Nanobody substitutions at a helix and strand site on Gp172

This site on Gp172 posed a mixed chemical problem. A helix presented charged side chains among hydrophobic ones, and a neighbouring strand offered backbone groups for hydrogen bonding. A binder had to cover the nonpolar surface while leaving the charges paired or in water.

Target sequence: MEENQIKLLLMNQRSEYLIGKVTELDEEPSILIEKCYEVTGEDTMIPFPKYSSQRDVFLTSENILSILDPTPKLLEIYNKL

Starting nanobody (VHH), 124 residues: EVQLVESGGGVVQPGGSLRLSCAASGFTLSDYAMYWYRQAAGIERELIASIYNEGYLEYADSVKGRFTISRDNSENTMYLQMNSLRAEDTGLYYCVKLNVYIGPGGAVLASYHWGQGTLVTVSS

The two are predicted to dock like this:
């Protein structure tokens, strides 16, 4: 029912900033991120994870420091994919 | 072919107003993020106003409350209304279009199409 929202994930103890469609789940791994990319600059992103064709990734909540809104520019770029 | 043609620049006294236009062709303007940049002599280009596909607007602090970005989809034209102009607003004003493309390794990259610019001179 809720419209899906594109979020920026700030990862715990990792350098990657991930962007994608985030769904929060009732049980661990409690975060699903779909069509996932790593943000590498103000206007650049690359497929995530490396070395896999998977773009839908389950994450445990322990691995996420914060769930944020992307900048309008990043969101515009992401939505053109 | 994508084309952006700015107009409306000129000479104006401090405190005056100008309205800049950016006529777009080769694409539907409302489908893309669009920007106004300006450049004074000897200074790096400054992003001053943004309008995004969904209508969200952003302004540089230096122009907030004085400049308004807008668009007219029926005319495929973007505007910059500039009020309360100051000497430091003097410069070339550019209309800019965001493009997104896929590069090596599947990288998602932005590129920008620039207009030719229109000169605004604010002089006492």
């Amino acid at each position: 029912m809720e419209e899906n929202q594109i979020k920026l994930l700030l990862m715990n103890q990792r350098s990657e900033y991930l962007i994608g469609k985030v769904t929060e789940l009732d049980e661990e791994p409690s975060i699903l991120i779909e069509k996932c990319y790593e943000v590498t600059g103000e206007d650049t992103m690359i497929p995530f994870p490396k070395y896999s064709s998977q773009r839908d990734v389950f994450l445990t909540s322990e691995n996420i420091l914060s769930i944020l809104d992307p900048t309008p520019k990043l969101l515009e770029i992401y939505n053109k994919l | 072919e994508v084309q952006l043609v700015e107009s409306g620049g000129g000479v104006v006294q401090p405190g005056g107003s100008l309205r800049l236009s950016c006529a777009a062709s080769g694409f539907t303007l409302s489908d893309y993020a669009m920007y106004w940049y300006r450049q004074a002599a000897g200074i790096e280009r400054e992003l001053i106003a943004s309008i995004y596909n969904e209508g969200y607007l952003e302004y540089a602090d230096s122009v907030k409350g004085r400049f308004t970005i807008s668009r007219d989809n029926s005319e495929n034209t973007m505007y910059l209304q500039m009020n309360s102009l100051r000497a430091e607003d003097t410069g070339l004003y550019y209309c800019v279009k965001l493009n997104v493309y896929i590069g090596p390794g599947g990288a998602v990259l932005a590129s920008y199409h620039w207009g030719q610019g229109t000169l605004v001179t604010v002089s006492s």

All structures and changes in binding were computed, and none was measured experimentally. Numbering is sequential along each chain and follows no antibody scheme, and residues are the binder's unless marked as the target's. Each mutant was built on and compared with the template, the best design up to that point.

In the starting model, CDR1 and CDR2 lay against the target helix at P72, K73, E76 and K80. CDR3 met the same helix and reached across to target Y37, D43, T44 and M45.

I102L + V108R + A110I was predicted to be strongly deleterious. V108 had nestled against target Y37, M45 and L81, while A110 had lain against target D43 and formed a backbone hydrogen bond with it. The mutant could not be placed reliably. Arginine plausibly suited the hydrophobic patch poorly, though its effect was not isolated.

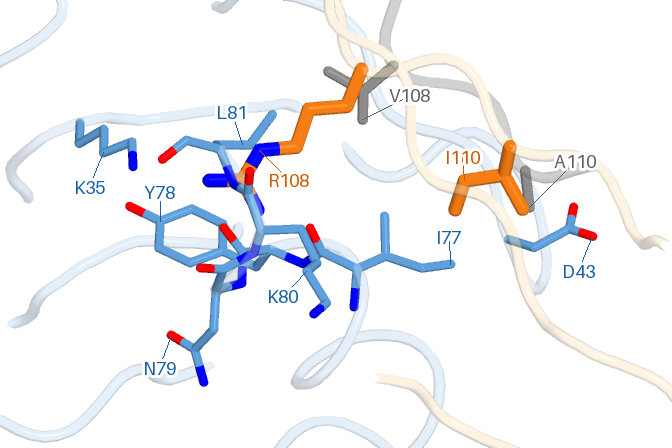
V108R and A110I overlaid on the template's pose near target D43, I77 and L81, with old side chains gray, new ones orange and target residues blue. In every panel, a dashed line is a polar contact in that particular model; the text counts only contacts that most of the models share.

I102L alone was neutral in the prediction and was not kept. This CDR3 isoleucine had only grazed target L81, and leucine made no consistent contact. The preceding loss therefore probably came from the other substitutions.

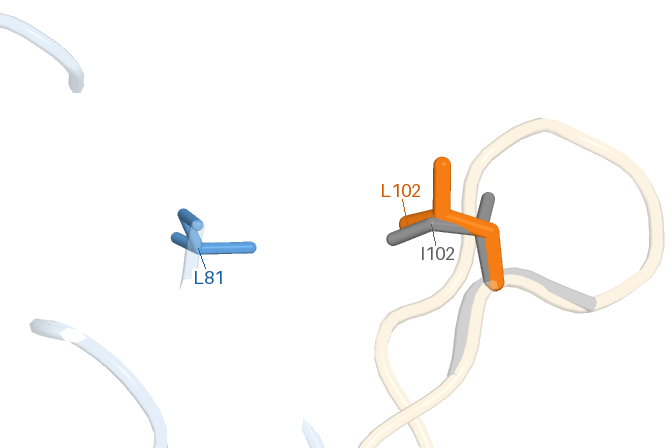
I102L beside target L81.

N53S, in CDR2, came out far ahead in the prediction and became the template. Serine kept the backbone hydrogen bond to target E76 and added one from its side chain. Its short reach probably put the hydroxyl where the carboxylate could accept a bond, which the longer asparagine had not managed.

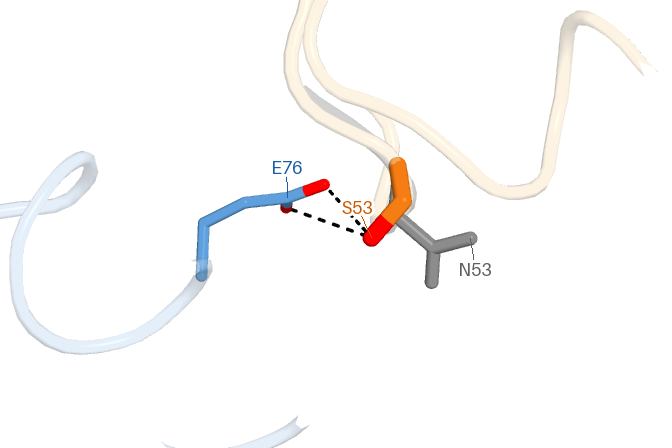
N53S with target E76.

With Y112W in CDR3, predicted binding was weaker. Tyrosine had hydrogen-bonded to target D43 and K73, whereas tryptophan merely rested against D43, and binder Y35 also lost its contact with target K73. A hydroxyl can both donate and accept hydrogen bonds, which likely suited this acid and amine better than an indole did.

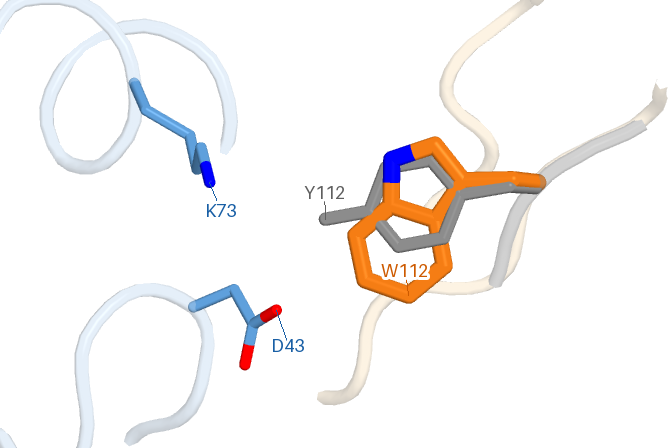
Y112W with target D43 and K73.

Y52R + A107M + V108S fell far behind in the prediction, with no dependable binding geometry. Y52 in CDR2 had covered target P72, K73 and E76, while A107 in CDR3 had only brushed the target strand. Losing both the aromatic ring and the nonpolar V108 side chain could explain the result, but their shares could not be separated.

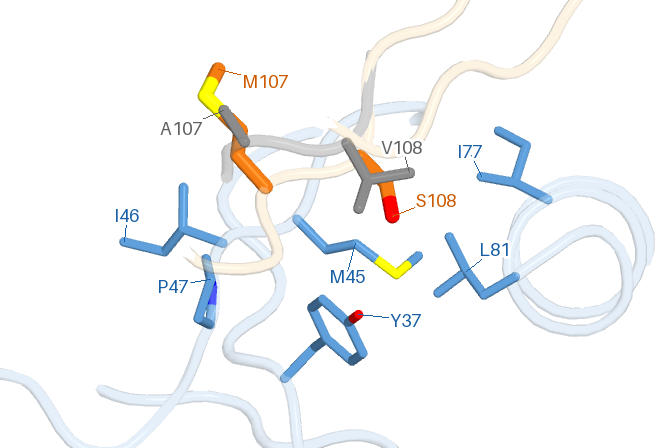
V108S and A107M superimposed on the template's pose, near target Y37, M45, I46 and P47.

E54N + Y101V + L109G was predicted to be beneficial, and all three were carried forward. In CDR2, N54 lightly touched target L75 and E76, where glutamate had made no stable contact. In CDR3, position 101 stayed free of the target, G109 gave up leucine's packing on target T44, and I102 settled against target L81. Removing a negative charge near target E76 may have helped, although no substitution could be credited individually.

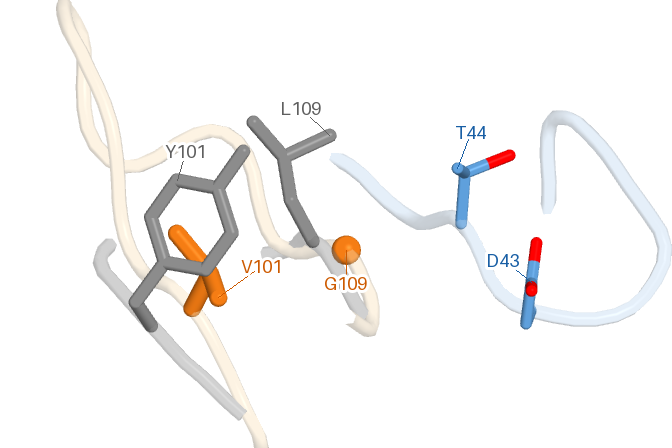
L109G and Y101V, with target D43 and T44.

G109R raised predicted affinity and entered the template. Like glycine, arginine only skimmed target D43 and T44, but neighbouring A110 recovered the backbone hydrogen bond to target D43 seen in the starting design. Replacing flexible glycine may have steadied the loop, and a positive charge may have suited the nearby aspartate, though no salt bridge appeared.

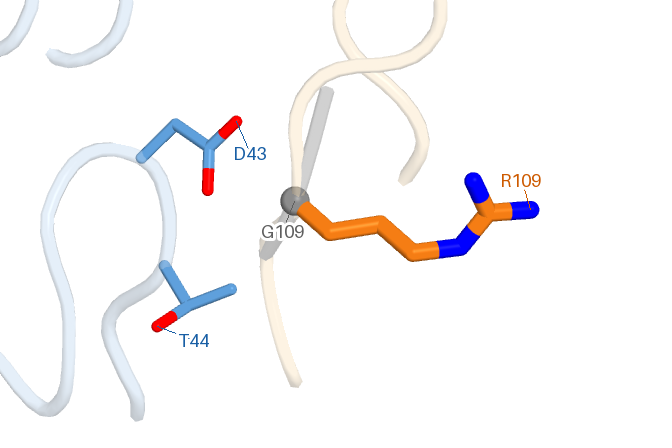
G109R beside target D43 and T44.

For Y32T + A33K + V108M, predicted binding was much weaker. In CDR1, Y32 had leaned on target K80, and A33 had sat against target E76 with a backbone hydrogen bond to it. The mutant's placement was too uncertain to assign contacts. Lost aromatic packing and crowding at position 33 or 108 were all possible causes.

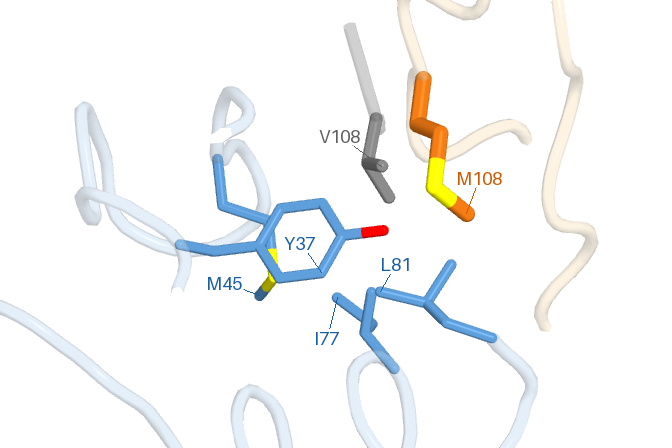
V108M overlaid on the template's pose among target Y37, M45, I77 and L81.

Y56I left predicted affinity essentially unchanged, so the template kept tyrosine. Both side chains at this CDR2 position lay against target P72, suggesting that the contact did not require an aromatic ring.

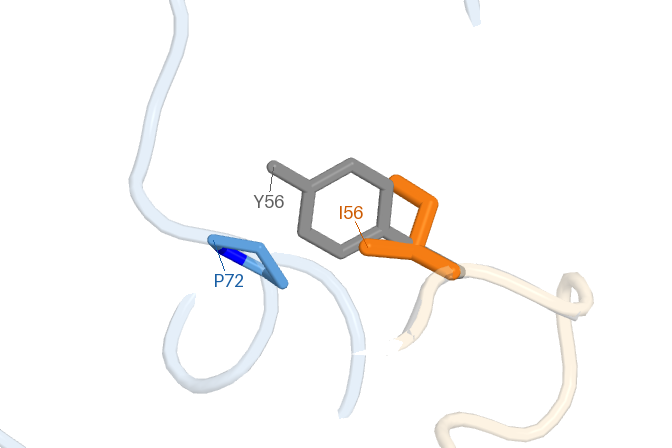
Y56I next to target P72.

Y52E was strongly deleterious in the prediction. Glutamate still touched target P72 but lost tyrosine's packing on target K73 and E76, and brought its negative charge close to that of E76. Reduced coverage and repulsion probably both contributed, and a new contact between binder L98 and target E76 did not compensate.

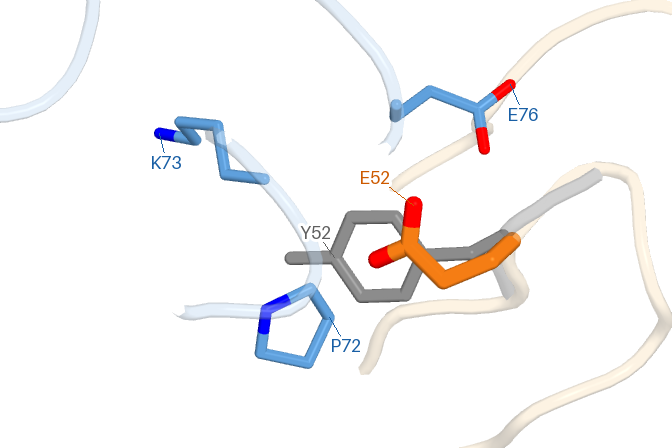
Y52E with target P72, K73 and E76.

A33N + L98A + G105W gave much lower predicted affinity and no trustworthy model of the complex. In CDR3, L98 had packed against target K73 and I77, and G105 had just reached target P47. Shortening the leucine could have left a gap, while enlarging the alanine or glycine could have caused crowding.

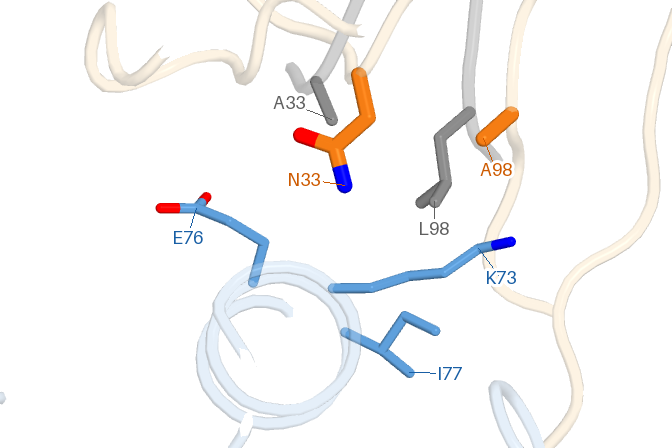
A33N and L98A placed on the template's pose near target K73, E76 and I77.

D31E + S53F + L98Y came out far behind in the prediction. E31 in CDR1 preserved the backbone hydrogen bond to target K80, but F53 replaced the hydrogen bonding to target E76 with simple packing. Y98 touched target E76 and I77 instead of K73 and I77, and binder Y112 lost its bond to target K73. The lost polar contacts were a likely cause, although the substitutions were not tested separately.

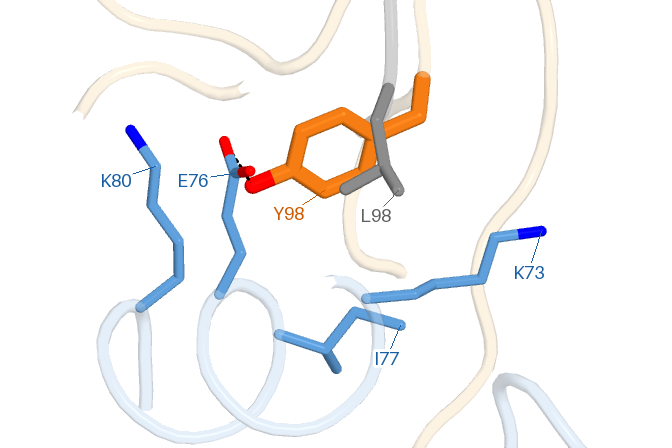
L98Y among target K73, E76, I77 and K80.

Y56F was predicted to be neutral and was not adopted. Phenylalanine maintained the contact with target P72, so the tyrosine hydroxyl appeared dispensable.

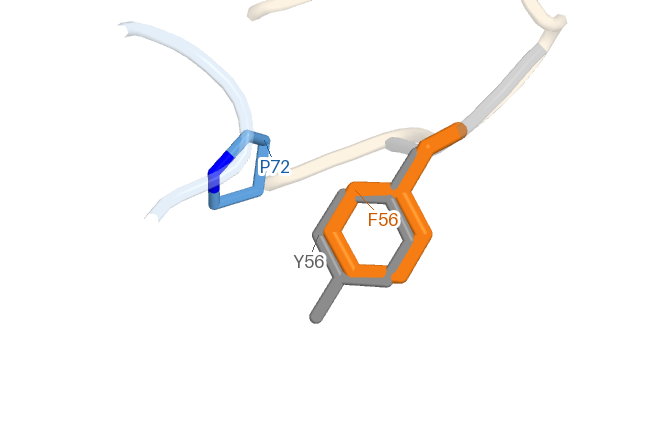
Y56F beside target P72.

Y56W came out about level with the template in the prediction and was also set aside. The larger ring still met only target P72, consistent with a tolerant position where extra bulk added little.

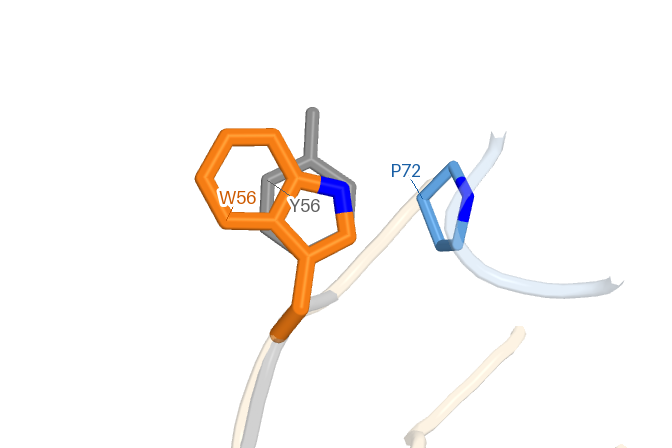
Y56W with target P72.

V100L, in CDR3, lowered predicted affinity. Leucine retained valine's contacts with target I77 and K80 and also reached target L81. However, binder I102 no longer packed against that leucine, and V108 lost target Y37. The longer side chain seemed to gain its contact by displacing its neighbours.

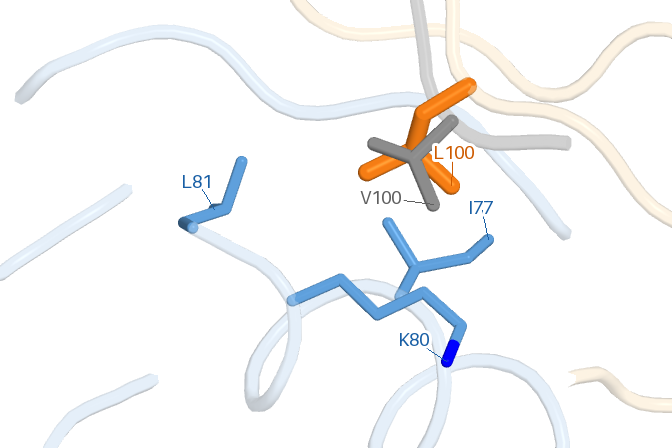
V100L with target I77, K80 and L81.

N54F made little difference to predicted binding, and asparagine stayed. Phenylalanine packed against target P72, L75 and E76, where asparagine had only glanced off the latter two. The contacts did not explain why this brought no gain.

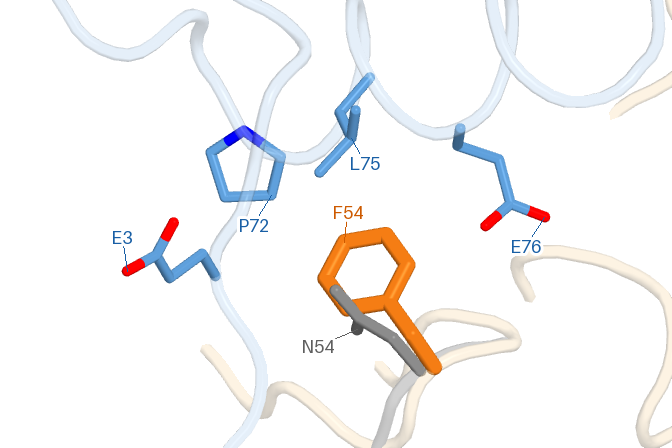
N54F near target E3, P72, L75 and E76.

With Y52K, predicted binding was far weaker, and the nanobody had no reliable position on the target. Lysine might have complemented target E76, but it lacked the broad ring that had covered target P72, K73 and E76. Since either charge fared badly here, loss of that ring was the likeliest common cause.

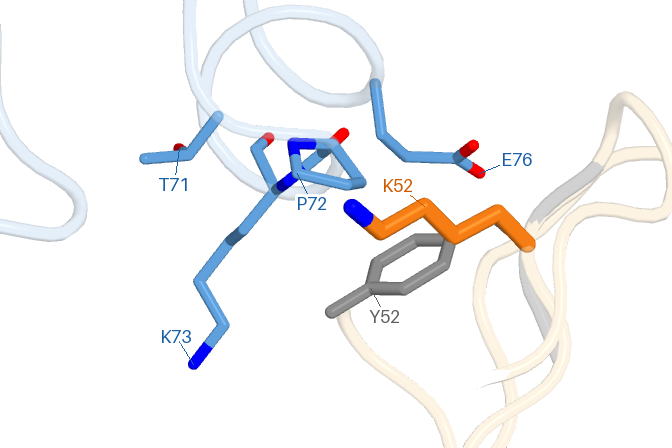
Y52K overlaid on the template's pose beside target T71, P72, K73 and E76.

The best design overall carried N53S + E54N + Y101V + L109R relative to the start. Its predicted binding was far stronger, and its interface was modelled with confidence.

Final sequence: EVQLVESGGGVVQPGGSLRLSCAASGFTLSDYAMYWYRQAAGIERELIASIYSNGYLEYADSVKGRFTISRDNSENTMYLQMNSLRAEDTGLYYCVKLNVVIGPGGAVRASYHWGQGTLVTVSS

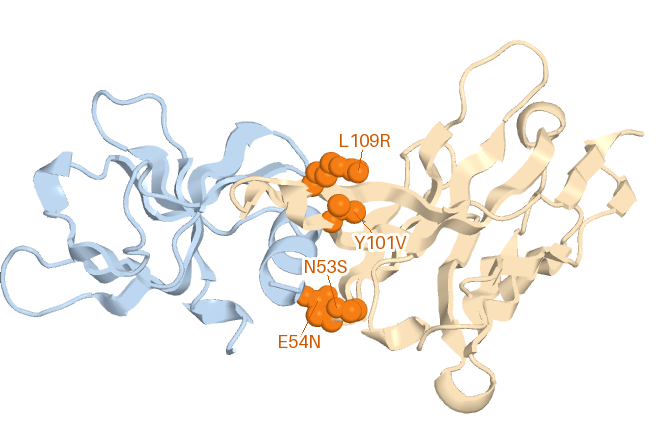
The whole final complex, with the target pale blue, the binder pale orange and side chains that differ from the start as orange spheres.

Along the target helix, the predictions favored a combination of aromatic packing and well-placed hydroxyls. Binder Y52 covered target P72, K73 and E76, a small serine at 53 bonded to target E76, and Y112 bridged target D43 and K73. Y32, A33, Y35 and L98 also lined the helix, though none was varied alone. In CDR3, compact valine was preferred to leucine at 100, V108 covered the hydrophobic patch at target Y37, M45 and L81, and the backbones of V108 and A110 paired with target M45 and D43. Arginine was preferred to glycine at 109, while 56 accepted several bulky nonpolar side chains and 54 took asparagine or phenylalanine.

The predictions disfavored a charged residue at 52, tryptophan at 112 and the extra bulk of leucine at 100. Every mutant that enlarged A33, replaced V108 or put phenylalanine at 53 also fell far behind, although each carried other substitutions as well.